# Minibinder design against an HK97 gp10 family phage protein

A helical tyrosine, ringed by binder residues, marks this site on the target, an HK97 gp10 family phage protein. All structures and outcomes here are computational predictions, untested by experiment.

Target sequence: MDSTFGFKEFINKINESQEKFNNAVDETLFEGALEGIGEIQSRTSVKTGNLRRSATSGEIEIQGKIHSIEVGYNLNQAPYADAYENGHKQEKGRYVPAIGKKLVKEYVPGRHVVRDSLTIIRAELPNKLRQKLSDIK

Starting binder: MSLEEFIRRLRVPTPEEFRAAVEAERPPGSQPSYIIRLPLMPDGRFFPLPVWTPATDEPEEPTEAALQDPGVFAFEGSDDGDDDQ

In silico complex, binder last:
Amino acid sequence: MDSTFGFKEFINKINESQEKFNNAVDETLFEGALEGIGEIQSRTSVKTGNLRRSATSGEIEIQGKIHSIEVGYNLNQAPYADAYENGHKQEKGRYVPAIGKKLVKEYVPGRHVVRDSLTIIRAELPNKLRQKLSDIK
Amino acid sequence: MSLEEFIRRLRVPTPEEFRAAVEAERPPGSQPSYIIRLPLMPDGRFFPLPVWTPATDEPEEPTEAALQDPGVFAFEGSDDGDDDQ
Repeated sequence: MDSTFGFKEFINKINESQEKFNNAVDETLFEGALEGIGEIQSRTSVKTGNLRRSATSGEIEIQGKIHSIEVGYNLNQAPYADAYENGHKQEKGRYVPAIGKKLVKEYVPGRHVVRDSLTIIRAELPNKLRQKLSDIK
Repeated sequence: MSLEEFIRRLRVPTPEEFRAAVEAERPPGSQPSYIIRLPLMPDGRFFPLPVWTPATDEPEEPTEAALQDPGVFAFEGSDDGDDDQ
């Protein structure tokens, strides 16, 4: 056994293990984001098709040791997503030609689709990551 | 921190821990938005923190862009609220 060879193999194992750890973290976040998109879409009203289709995730972002991913509605595609999620006012009785009907409430309550969807996903992430880390050899 | 110790500490934050983290990071005069990050904290906690937007005292009617999704509004014959007395 070449001692020089053994030292280089040891360093390679350390680097390989760290890479596998980072991959497990990122896979966990990405899988959670995909499930989050599905939950958001399933909870978004069928009468809001563009908003439903706007459910998306960002890319993995790494700042120091913190890995993160954003999940929600695409603001460029559906800038009114905040109104849907958090609630909004409207002019009761105003006729809206594009709909052909009158508005009937002064305030429309928030639907909190993203909040509720990610609460479900958040509860699952630690076990998902634990499973992936347990599979690292 | 070792990998084994990290795995042992891995957990979902309690509701209290989540509220405290959100309030500690909330910019003055802001409210949560429709985008929530799922950060994996170095100590093994998941804190899905919201993206923040300026709070408003008067949540205005959405712009004409919302008309492509008329379900955002409440209008006559709408299903929103019709099933609940």

The tyrosine is Tyr80, and the binder's third helix and the following loop curl around it. The binder's first helix rests on target Phe21 and Leu133, a central strand pairs with target His67 to Val71, and the tail follows target Lys101 to Lys105. Each round mutates the working design, the best binder so far, and is compared with it.

## Round 1: E61R

E61R leaves predicted binding about the same and is not kept. The loop glutamate forms a salt bridge with target Arg94 and a backbone hydrogen bond with Lys89. Arginine gives up both and lies against Lys89 and Glu91.

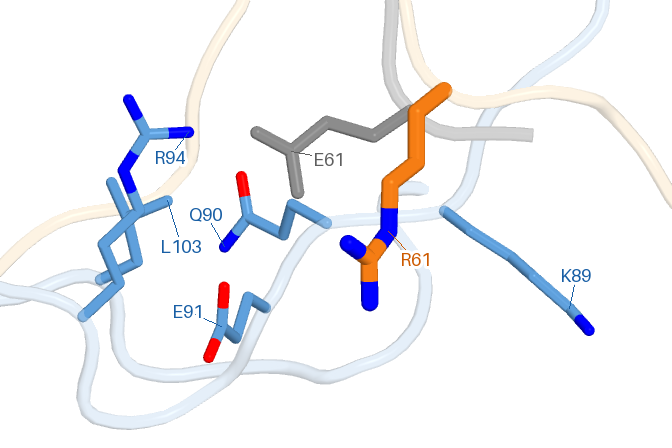
E61R, with the old side chain in gray, the new in orange, and target Lys89, Glu91 and Arg94 in blue. Only one of the repeated predictions is pictured each time, with dashes for its possible hydrogen bonds; a bond that most other predictions lack is treated as absent in the text.

## Round 2: G81K

G81K is expected to make little difference and is set aside. The tail glycine only grazes target Lys105, and lysine finds no lasting partner. Neighboring binder Asp80 loses its salt bridge to target Arg111.

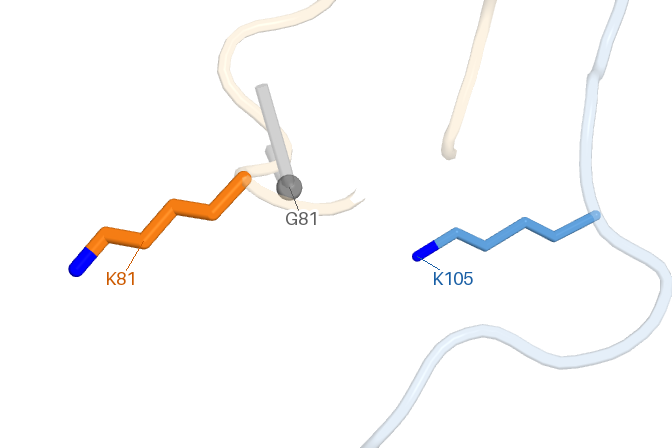
G81K near target Lys105.

## Round 3: E76W

E76W is predicted to destabilize the complex severely and is rejected. The tail glutamate lies against target Lys101 and Lys102 and hydrogen-bonds to the Lys102 backbone. The variant cannot be placed reliably, so its contacts are unknown. A bulky, uncharged ring may fit poorly among these lysines.

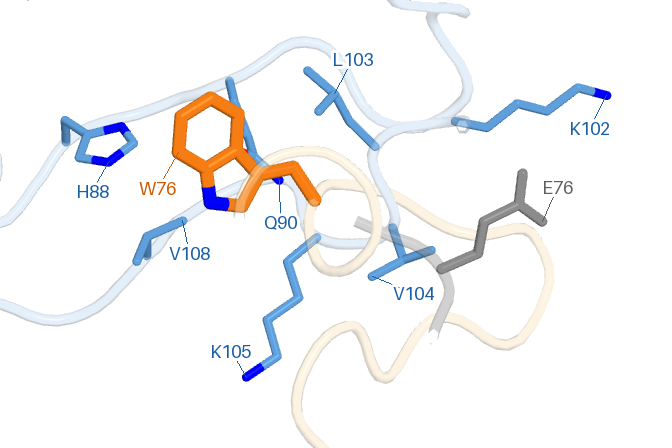
E76W overlaid on the earlier pose, with target Lys102, Val104 and Lys105.

## Round 4: D80Q

D80Q is neutral by the score and is dropped. This tail position trades its salt bridge with target Arg111 for simple contact and a backbone hydrogen bond to Lys105, suggesting that the charge is dispensable.

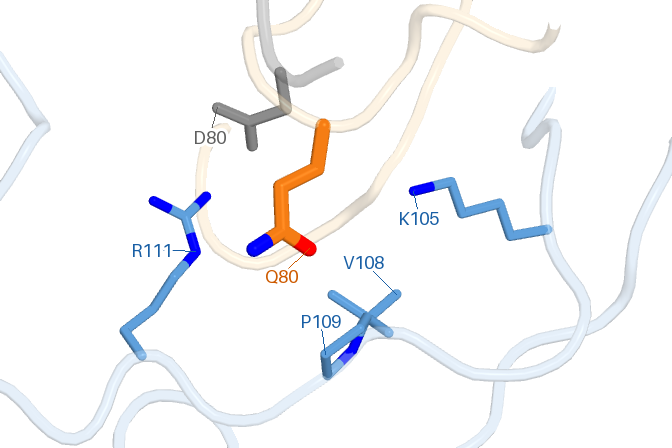
D80Q with target Lys105 and Arg111.

## Round 5: P48L

P48L is predicted to stabilize the complex greatly and enters the working design. The loop proline meets only target Arg122, whereas leucine also reaches Leu118 and Thr119 on the same helix, probably burying more nonpolar surface. Nearby, binder Phe46 gains contact with target Thr28 and Leu29.

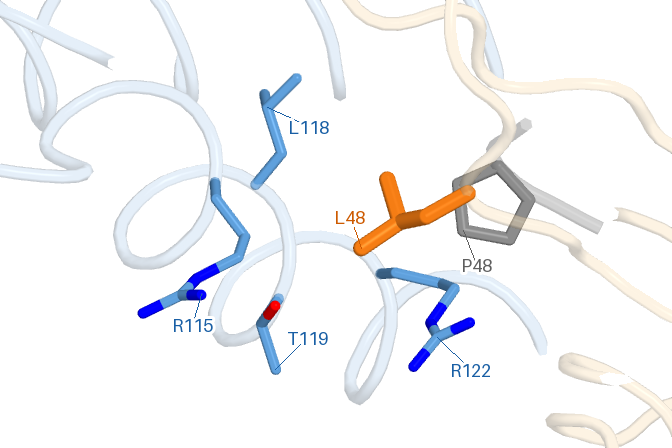
P48L with target Leu118, Thr119 and Arg122.

## Round 6: F18Q

F18Q is expected to enhance affinity and is carried forward. Phenylalanine, in the binder's second helix, has no consistent target partner, while glutamine hydrogen-bonds to target Arg122. An amide can accept a hydrogen bond from arginine, which may explain the gain. The backbone of binder Phe46 also bonds to that arginine.

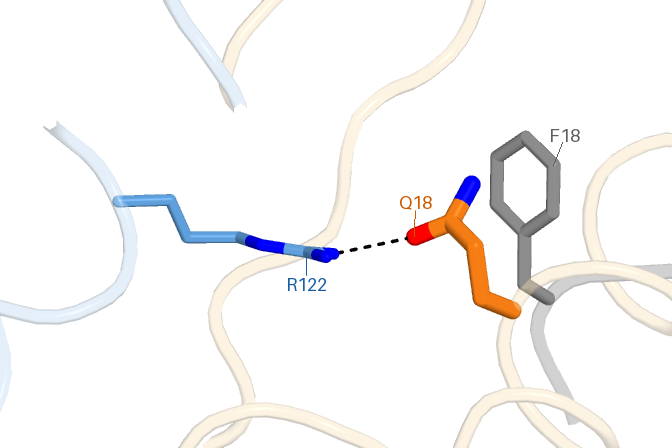
F18Q beside target Arg122.

## Round 7: P39Q

With P39Q, predicted affinity holds level, so proline stays. This strand position skims target Ile66 to Ser68, and glutamine settles more fully against Ile66 and Ser68 without evident benefit.

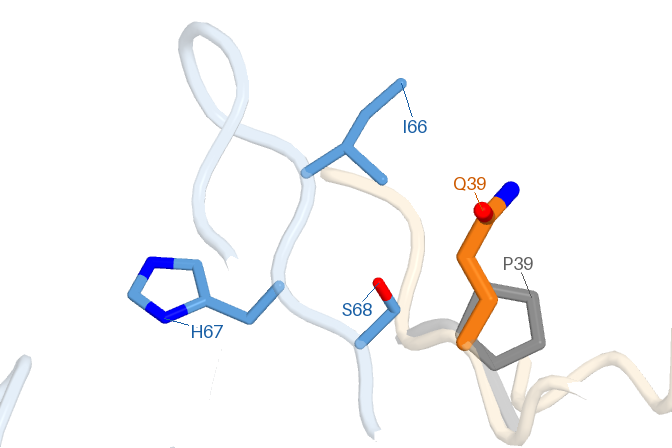
P39Q with target Ile66, His67 and Ser68.

## Round 8: R11E+L38T

The R11E+L38T variant is predicted to bind far more weakly and is discarded. In a binder loop, Arg11 brushes target Pro126, while glutamate holds no contact. On the strand, Leu38 nestles among target Leu29, Ile69, Arg122 and Leu125. Threonine retains only Leu29, and its backbone pairs with His67 instead of Ile69. The binder's first helix also loses contacts with target Leu133 and Arg130. Lost hydrophobic packing and a shifted strand are plausible causes, but neither mutation is tested alone.

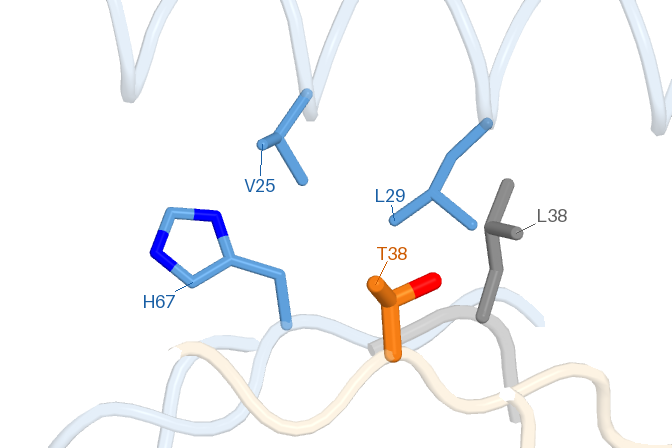
L38T with target Val25, Leu29 and His67, the old binder overlaid on the new pose.

## Round 9: E60L

E60L is expected neither to help nor to hurt, and is not retained. The loop glutamate hardly meets target His88 and Lys89. Leucine rests on Ala83 and His88 and pairs with the Lys89 backbone, but binder Glu58 loses its salt bridge to that lysine, possibly offsetting the gain.

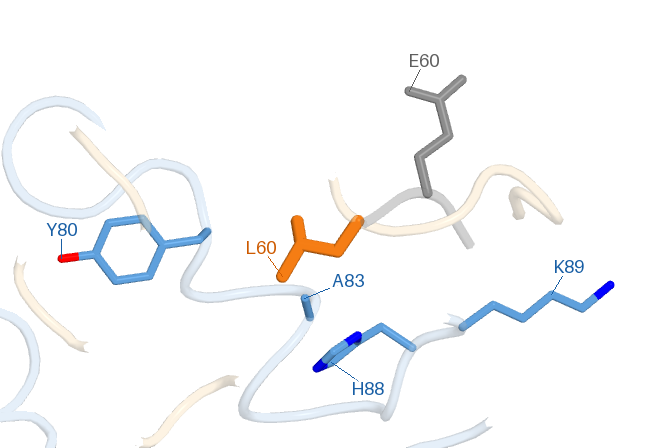
E60L with target Ala83, His88 and Lys89, the old binder overlaid on the new pose.

## Round 10: F46W+G71H

F46W+G71H roughly ties with the working design by the score, and neither loop mutation is kept. Tryptophan preserves the phenylalanine's contacts, including target Leu29, Leu125 and Leu129, and adds Thr28. Histidine loses the glycine's backbone bond to target Lys47 but meets Ser45 and Tyr84.

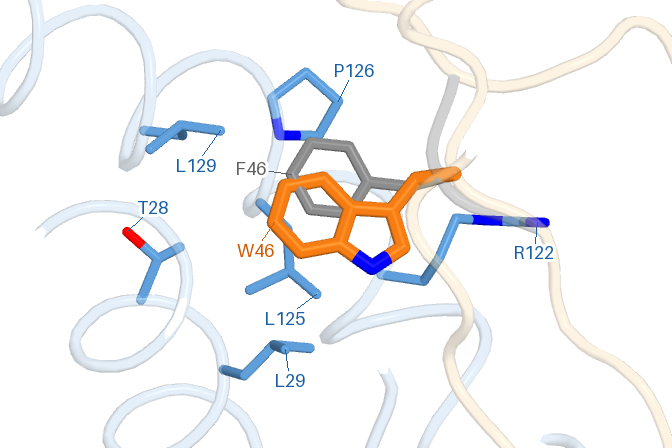
F46W with target Thr28, Leu29, Leu125 and Leu129.

## Round 11: D69S

D69S has little effect on predicted stability and is passed over. The loop aspartate hydrogen-bonds to target Tyr80 and the backbone of Gly49 to Leu51, whereas serine merely touches Tyr80. The contacts do not explain why this loss is tolerated.

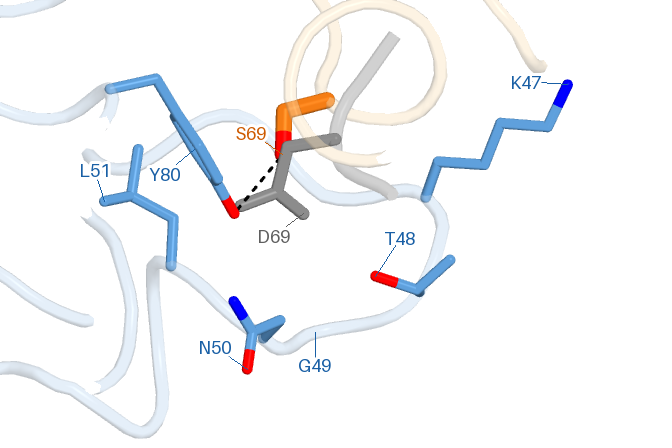
D69S with target Gly49, Asn50, Leu51 and Tyr80.

## Round 12: I35F

I35F is predicted to bind about as tightly, so isoleucine remains. From the strand, isoleucine leans on target Glu70, while phenylalanine only grazes Val71. That Glu70 contact seems to matter little.

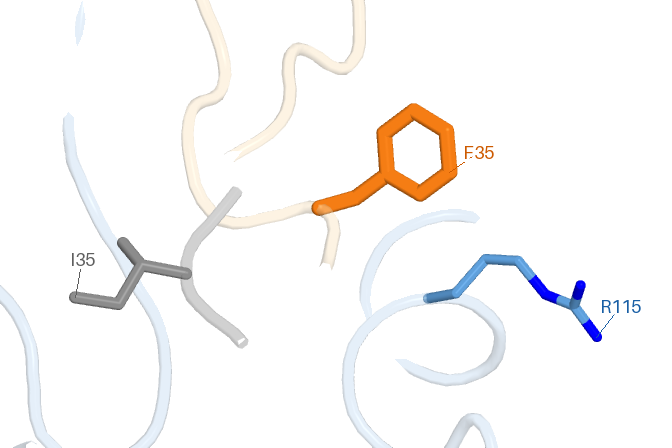
I35F with target Arg115, the old binder overlaid on the new pose.

## Round 13: G71N

G71N brings no clear change in expected affinity and is left out. Asparagine exchanges the loop's backbone bond with target Lys47 for a hydrogen bond to Ser45. As with histidine, the backbone bond to Arg111 survives.

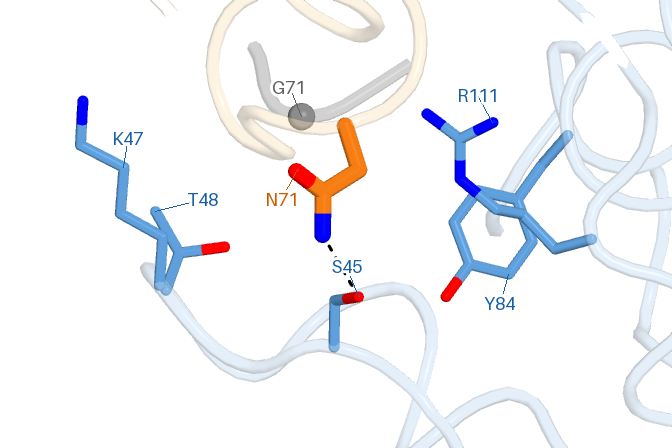
G71N with target Ser45, Lys47 and Arg111.

## Round 14: Q68H

Q68H comes out even by the score and is not adopted. Glutamine, in the third helix, hydrogen-bonds to target Asn50 and touches Tyr80. Histidine sustains neither contact, so both appear expendable.

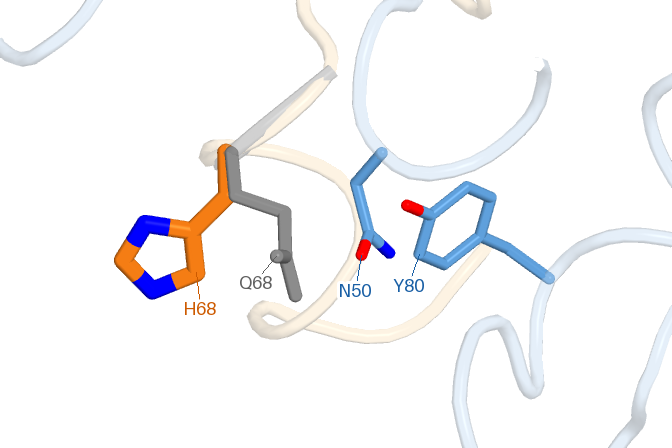
Q68H near target Asn50 and Tyr80.

## Round 15: A65S

After A65S the complex is predicted to be about as stable, and alanine stays. Also in the third helix, alanine sits against target Tyr80, while the more polar serine only skims Pro79 and Tyr80.

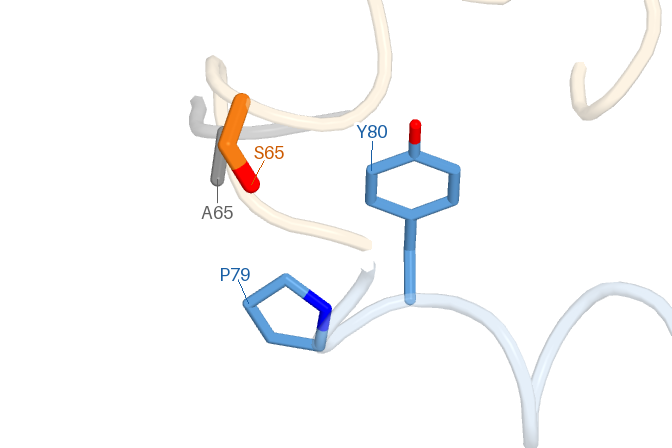
A65S near target Pro79 and Tyr80.

## Round 16: A74E

A74E is expected to be neutral and is dropped. Both residues touch target Lys105 and make backbone hydrogen bonds to Gln90 and Val104, and glutamate also reaches Val108. This loop position probably works mainly through its backbone.

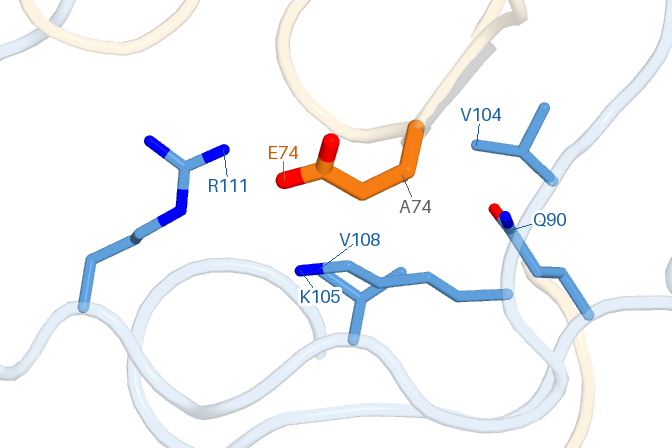
A74E with target Gln90, Val104, Lys105 and Val108.

## Round 17: Y34S+I36Y

The Y34S+I36Y variant is predicted to bind more tightly and becomes the working design. Just before the strand, serine gives up the tyrosine's contacts with target Tyr73 and Leu75 but hydrogen-bonds to Asp82 through side chain and backbone. On the strand, Tyr36 keeps the isoleucine's pairing with target Val71 and its contacts with Val114 and Arg115, while losing Leu118. A small hydroxyl-bearing residue may suit the acidic surface around Asp82, though the credit belongs to the pair.

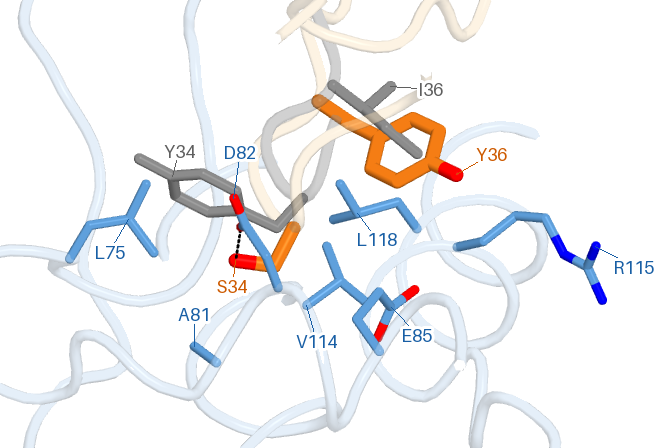
Y34S+I36Y with target Asp82, Glu85, Val114 and Arg115.

## Round 18: F46T

F46T leaves expected affinity essentially unchanged and is not kept. Threonine loses the ring's contacts with target Leu29, Leu125 and Leu129, stays against Pro126 and hydrogen-bonds to Arg122. Binder Phe6 and Leu40 now reach target Leu129, perhaps compensating.

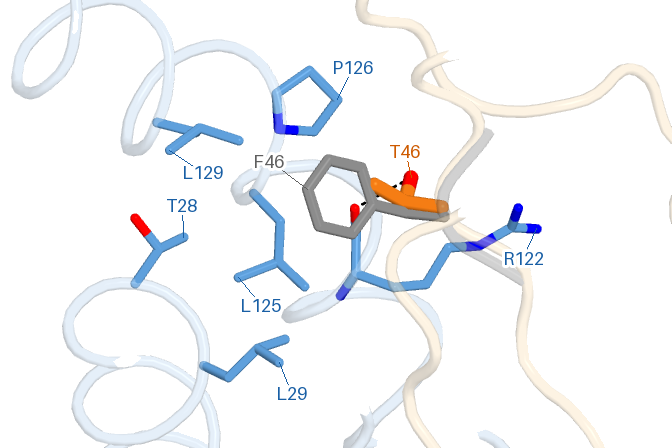
F46T with target Arg122, Pro126 and Leu129.

## The resulting design

The best design is that of round 17, carrying F18Q+Y34S+I36Y+P48L. It is far superior to the start by the score, and its interface is predicted with confidence.

Final binder: MSLEEFIRRLRVPTPEEQRAAVEAERPPGSQPSSIYRLPLMPDGRFFLLPVWTPATDEPEEPTEAALQDPGVFAFEGSDDGDDDQ

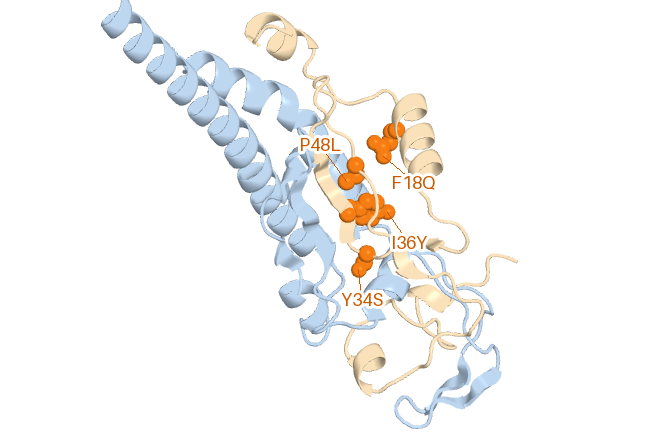
The final complex, with the target in pale blue, the binder in pale orange and the mutated side chains as orange spheres.

## What this target wants

The predictions favor close engagement of the target helix around Arg122: a leucine at binder position 48 that reaches target Leu118 and Thr119, and a hydrogen-bonding glutamine at position 18. They also favor a small polar Ser34 together with an aromatic Tyr36, leading into a strand that pairs with target His67 to Val71. Hydrophobic binder Leu3, Phe6 and Ile7 cover the patch at target Phe21 and Leu133, although no round tests them.

The predictions argue for keeping hydrophobic Leu38 and acidic Glu76 in the binder, and for avoiding R11E+L38T and tryptophan at position 76. Position 46 tolerates a much smaller side chain. The binder positions tested around target Tyr80, Lys89 and Arg111 are also permissive, and adding contacts there brings no predicted gain.